Scientist: How does a small helical binder hold on to exposed β-strands, where greasy side chains lie beside backbone polar groups and acidic residues? The target is holo-[acyl-carrier-protein] synthase from Actinomycetes: MLGVGLDLVSLSGMAEQLATPGSKFLDRVLTRREHRVVHHRSPGSGSSCVCAQDPAAVERIGALWAVKEAVVKAWSAAIFGKPPPLGEEELVWTEIEVVHDHWERPAIELHGHVGEAFRRTLLVPGRHAWHVSTSRDHDFAMATVILSGT

The starting binder, our first parent sequence, has 73 residues: SDEAFKNLSDKATARMLADFYRLFEAMPPGSRIQKQFARQALKILSRVRKFVKDPELRRAIDSLMAEFRSRIQ

The two are predicted to dock like this:
């Protein structure tokens, strides 16, 4: 195992963030594909105020956010002792995409500059894999992400 | 921010503690991966603890944090 990331997201805290006037959180964090998953039955998916009023949307957004944070933490742990490959303004959250199969199992896709930086920092021979586990209660979403290599 | 956890219920906090302990115990004892987990869990627990008022739950948090601190040394 190369690294582990753990993150916990308060769902009431997420709802407050989304309800904040002028919030750009959804635009900075969610891909178009993730927007469709979060807003499956709610046309008008661009409004964070609408999402804040929908508990199911808040849970899905909270879980996605917890996973993305945990991915960065697992990656950071795996490269311990090396300088960060990206500065804060270089980390683009939409380049970390959480996708699901037909059975709702989560997986990670890395795109763009994040994907390039990840591959550059893990030039160790062999393949790598992301292992994603989420759990939630009505009050929180939690993600555990393991980065492994062969 | 810390304020994000102000409305976390005692029941949810107790489930979180149980999950953290279970996941920690599932990792190889004394391994680098187990220490990485403990360090990250400590940061989360310290943030959540600020808003917990129930004395028994505060003691449970403190006990788990003490165990994790001992394992990362």
């Amino acid at each position: 195992m190369l690294g582990v990331g753990l993150d916990l997201v308060s769902l009431s805290g997420m709802a407050e963030q989304l309800a904040t006037p002028g919030s750009k959180f959804l635009d900075r964090v969610l891909t178009r594909r993730e927007h469709r998953v979060v807003h499956h039955r709610s046309p008008g998916s661009g409004s964070s105020c609408v999402c804040a009023q929908d508990p199911a949307a808040v849970e899905r957004i909270g879980a996605l956010w917890a996973v993305k944070e945990a991915v960065v933490k697992a990656w950071s742990a795996a490269i311990f002792g090396k300088p960060p490959p990206l500065g804060e303004e270089e980390l683009v959250w939409t380049e970390i995409e959480v996708v699901h199969d037909h059975w709702e199992r989560p997986a990670i896709e890395l795109h763009g500059h994040v994907g390039e930086a990840f591959r550059r920092t893990l030039l160790v021979p062999g393949r790598h894999a992301w292992h994603v586990s989420t759990s939630r209660d009505h009050d929180f979403a939690m993600a555990t992400v393991i980065l492994s290599g062969t | 921010s810390d304020e994000a956890f102000k409305n976390l219920s005692d029941k949810a906090t107790a489930r979180m503690l149980a999950d953290f302990y279970r996941l920690f115990e599932a990792m190889p004892p004394g391994s680098r991966i187990q220490k990485q987990f403990a360090r990250q869990a400590l940061k989360i627990l310290s943030r959540v603890r600020k808003f917990v008022k129930d004395p028994e739950l505060r003691r449970a948090i403190d006990s788990l944090m003490a165990e994790f601190r001992s394992r990362i040394q």

Colleague: Every structure and binding outcome here is computed, with nothing measured. The binder's second and third helices lie across the strands, and its N-terminal segment reaches the target's S10 and D139.

Scientist: Is the F20M mutant a weaker or stronger partner for the target?

Colleague: Much stronger, the predictions say. In helix 2, F20 rests against the target's L6 and M142, while methionine keeps only M142. Elsewhere, the binder's F37 gains target V4 and its R15 hydrogen-bonds to the target's R136 backbone, though its D19 leaves M142. A flexible side chain may let the helices settle better. F20M enters the parent sequence.

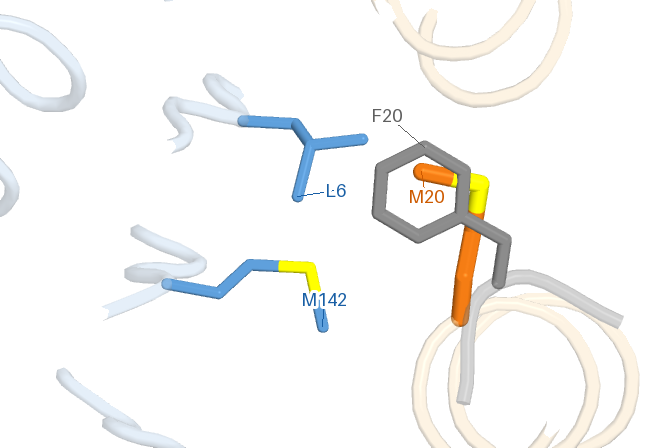
F20M beside target L6 and M142, with the old side chain gray, the new one orange and target residues blue. In every panel, a dashed line is a polar contact in that particular model; the description keeps to bonds found in a majority of the models.

Scientist: Determine whether binding rises after L8E in the binder.

Colleague: No, predicted binding falls sharply. This loop leucine lies against the target's D139, and the mutant cannot be placed reliably. Putting a carboxylate beside an aspartate plausibly causes repulsion.

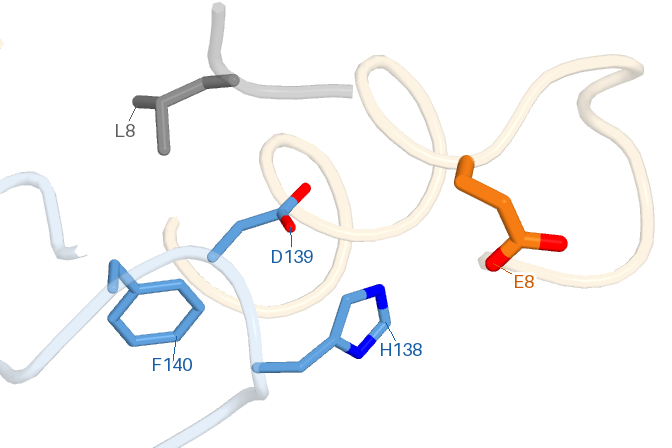
L8E laid onto the earlier design's pose, near target H138, D139 and F140.

Scientist: Can A41S be regarded as beneficial for engaging the target?

Colleague: No, it is predicted to be very detrimental. Both alanine and serine at this helix 3 position only graze the target's L6. Yet the binder's R15 loses target R136 and D137, and its Q40 leaves target K73. Serine may suit the helix poorly, but the local contacts don't explain so large a drop.

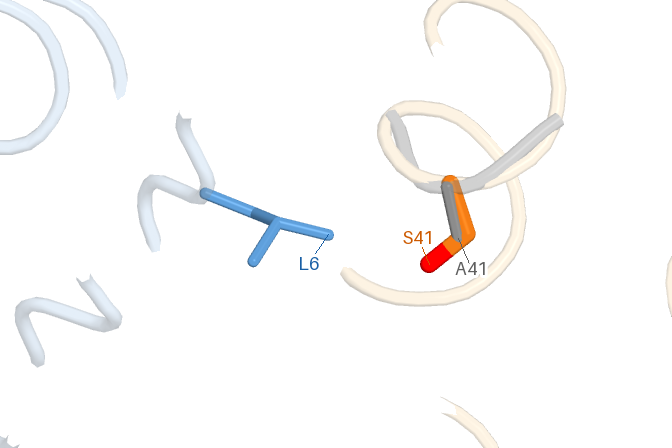
A41S next to target L6.

Scientist: Does F37S confer improved recognition?

Colleague: No, modelled recognition worsens greatly. From helix 3, F37 covers the target's V4, L6 and T144, whereas serine hardly reaches V4 and L6. Neighbouring contacts rearrange, but a small polar group probably leaves this greasy patch underfilled.

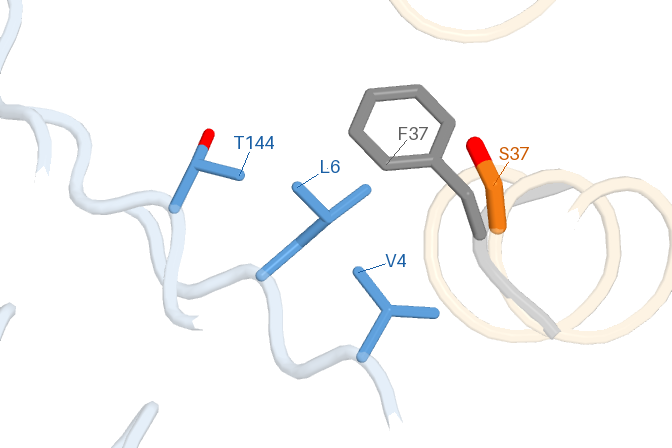
F37S with target V4, L6 and T144.

Scientist: Does F5M compromise recognition?

Colleague: Yes, severely in the prediction. In helix 1, F5 sits against the target's L8 and S10, while methionine meets target H138 instead. The binder's L8 and A12 lose contacts with target D139 and F140 respectively, and its S9 loses a backbone hydrogen bond to D139. The ring seems to anchor this whole segment.

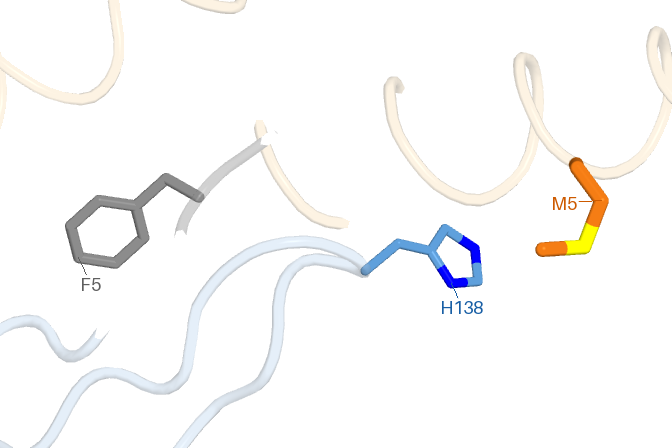
F5M near target H138, with the old binder laid onto the new pose.

Scientist: Give me a call on I33F: keep, cut, or indifferent?

Colleague: Indifferent, as predicted binding is flat. I33, in helix 3, touches the target's M1, G3 and V4. Phenylalanine adds target L2, and the binder's M27 closes on V4. There appears to be room for a ring but no reward, so I33 stays.

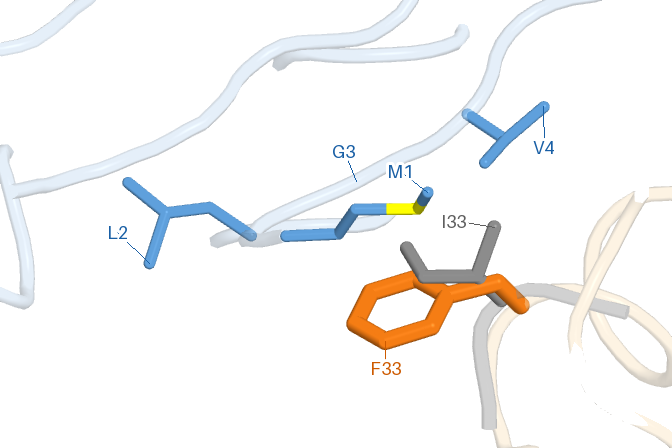
I33F alongside target M1, L2, G3 and V4.

Scientist: Does M16R make a weaker or stronger partner?

Colleague: Far weaker, as modelled. M16, in helix 2, contacts the target's L8 and F140. Arginine keeps both and adds target M142, a hydrogen bond to S135 and a salt bridge with D137. However, the binder's L8 and S9 let go of target D139. Disturbing that loop, or partly burying a charge, may cost more than the new bonds return.

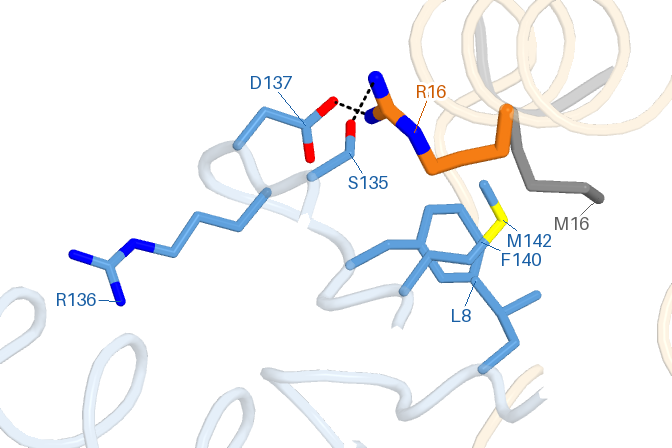
M16R among target L8, S135, R136, D137, F140 and M142.

Scientist: Does binding rise after R15Q?

Colleague: No, it is expected to fall. R15, on helix 2, forms a salt bridge with the target's D137, hydrogen-bonds to the R136 backbone and leans on F140. Glutamine touches D137 and F140 but makes neither bond, which suggests that the charge matters.

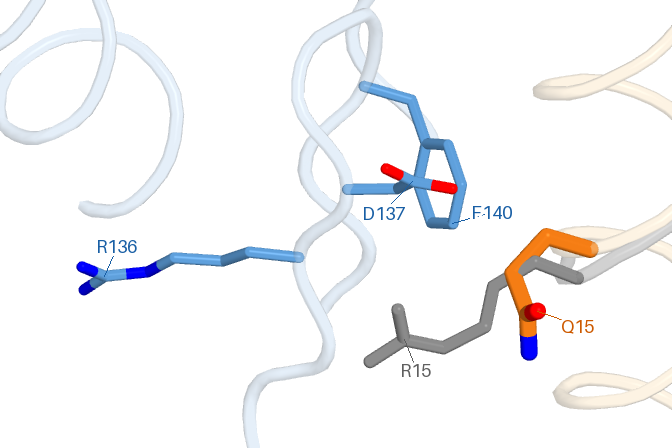
R15Q near target R136, D137 and F140.

Scientist: Is R15M beneficial for engagement?

Colleague: No, it is computed to be strongly detrimental. Methionine also lies against the target's D137 and F140 without arginine's polar bonds, and helix 3 contacts shift. Length alone seems a poor substitute for charge beside an aspartate.

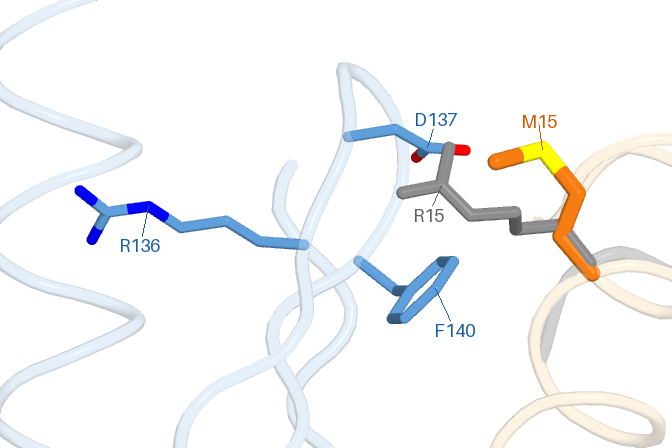
R15M near target R136, D137 and F140.

Scientist: Does F37L improve recognition?

Colleague: No, predicted recognition is essentially unaffected. Leucine keeps the target's V4 and L6 but gives up T144, which the binder's L23 picks up. Taken with the serine mutant, this suggests a need for hydrophobic bulk, aromatic or otherwise. The parent sequence keeps F37.

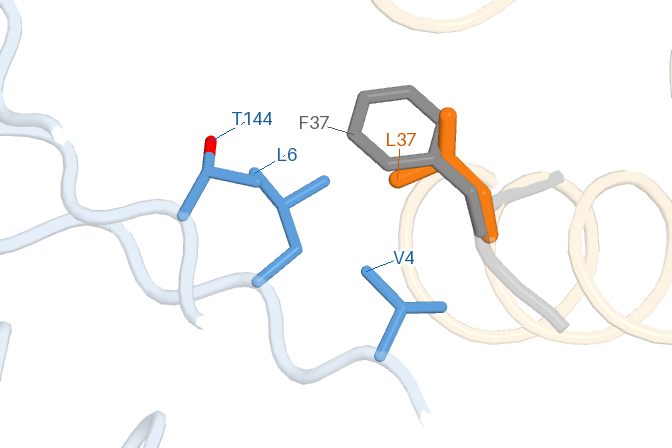
F37L with target V4, L6 and T144.

Scientist: Is recognition compromised by S63G?

Colleague: No, it is about the same in the model. Neither residue at this helix 4 position makes lasting contact with the target. The binder's R15 loses its hydrogen bond to the target's R136 backbone, apparently at little cost. S63 stays.

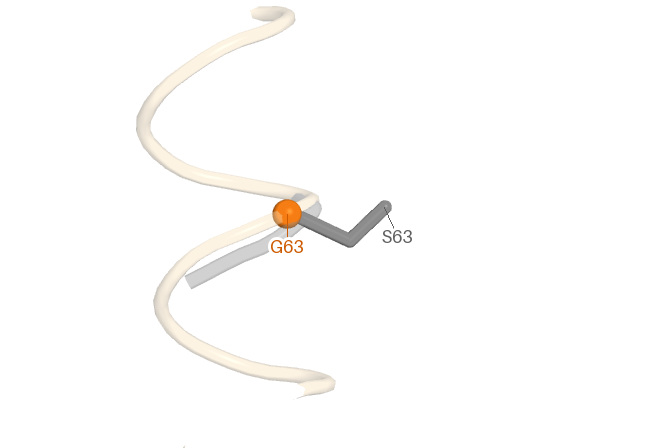
S63G, with no target residue close enough to draw.

Scientist: Keep, cut, or indifferent on M27F?

Colleague: Keep, because predicted binding improves. M27, in the loop between helices 2 and 3, only brushes the target's V4 and T144. Phenylalanine settles against target I146, probably giving firmer hydrophobic contact, although the binder's R15 again loses that backbone bond. The parent sequence is now F20M/M27F.

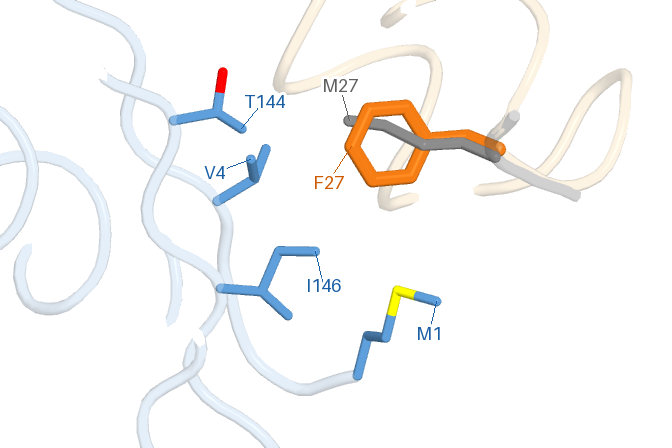
M27F with target M1, V4, T144 and I146.

Scientist: On this parent sequence, is R15Q a weaker or stronger partner?

Colleague: Weaker again, by prediction. Arginine's salt bridge with the target's D137 gives way to simple contact with F140. Since the backbone bond is already absent, the lost charge pair is the likelier cause.

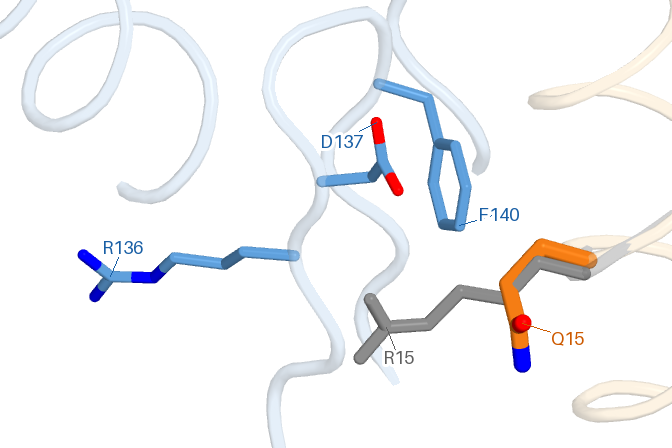
R15Q in the F20M/M27F background, near target R136, D137 and F140.

Scientist: Determine whether binding rises after D19E.

Colleague: Yes, computed binding rises. D19, in helix 2, hydrogen-bonds to the target's S135. Glutamate preserves that bond, and its extra methylene seems to let it nestle against S135 and M142. The binder's R15 also gains a salt bridge with target D139, while its S9 loses a hydrogen bond there. D19E joins the parent sequence.

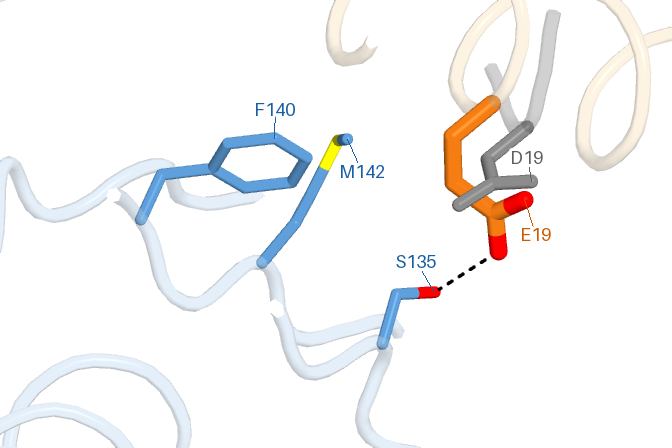
D19E beside target S135, F140 and M142.

Scientist: Can R15K be regarded as beneficial?

Colleague: No, it is predicted to be inconsequential. Arginine pairs with the target's D137 and D139. Lysine pairs only with D137, and the binder's S9 regains its bond to D139. Either cation appears to serve, unlike the neutral replacements. R15 stays.

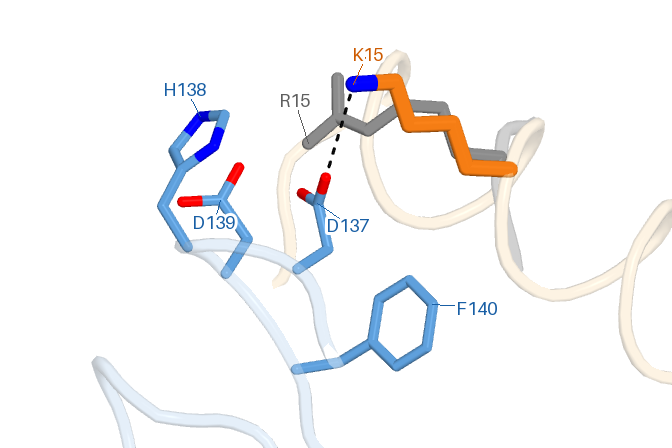
R15K near target D137, H138, D139 and F140.

Scientist: Does A4G confer improved recognition?

Colleague: No, modelled recognition hardly changes. This helix 1 residue hydrogen-bonds to the target's S10 through its backbone, which glycine does too, so the methyl seems dispensable. The binder's R47 comes close to the like-charged target K73 without evident penalty. A4 stays.

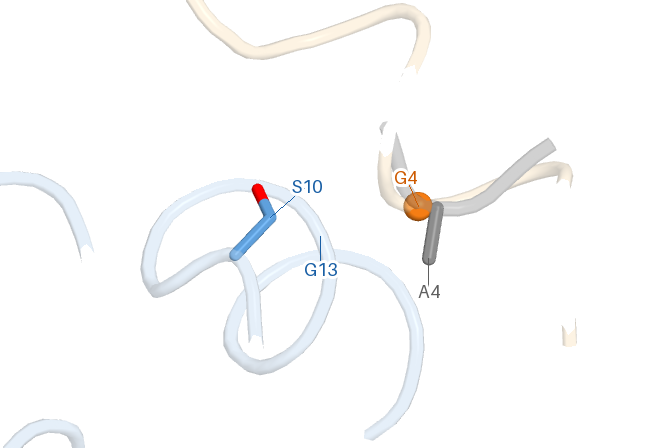
A4G beside target S10 and G13.

Scientist: Which design comes out best overall?

Colleague: D19E/F20M/M27F, which has a confidently modelled interface and is predicted to bind far better than the starting design: SDEAFKNLSDKATARMLAEMYRLFEAFPPGSRIQKQFARQALKILSRVRKFVKDPELRRAIDSLMAEFRSRIQ

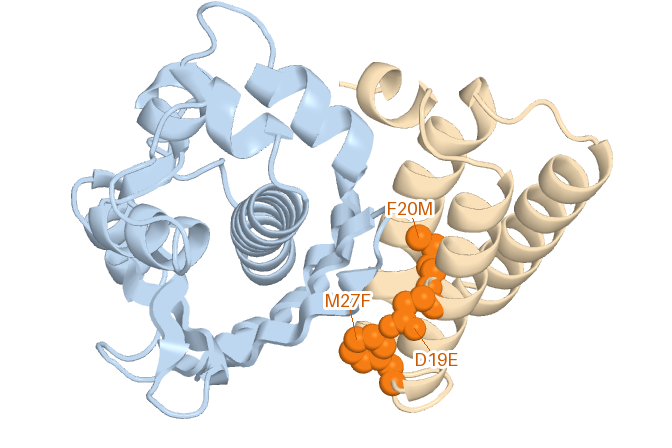
The final complex, with the target pale blue, the binder pale orange and side chains that differ from the start as orange spheres.

Scientist: What does this target want from a binder?

Colleague: The predictions favor hydrophobic cover for the strands: binder F5 and M16 on target L8, M20 on M142, F27 on I146, isoleucine or phenylalanine at 33 near V4, and phenylalanine or leucine at 37 over V4 and L6. The binder's Q36 and Q40 hydrogen-bond to the strand backbone and its I44 covers target L6 to L8, though these three are untested by replacement.

On the polar side, the predictions favor arginine or lysine at binder position 15 for the target's D137, and glutamate at 19 for its S135 and M142. They argue against an acid at binder position 8, arginine at 16, a neutral residue at 15, serine at 37 or 41, and methionine in place of the ring at 5. Extra contacts alone are no guarantee of better predicted binding.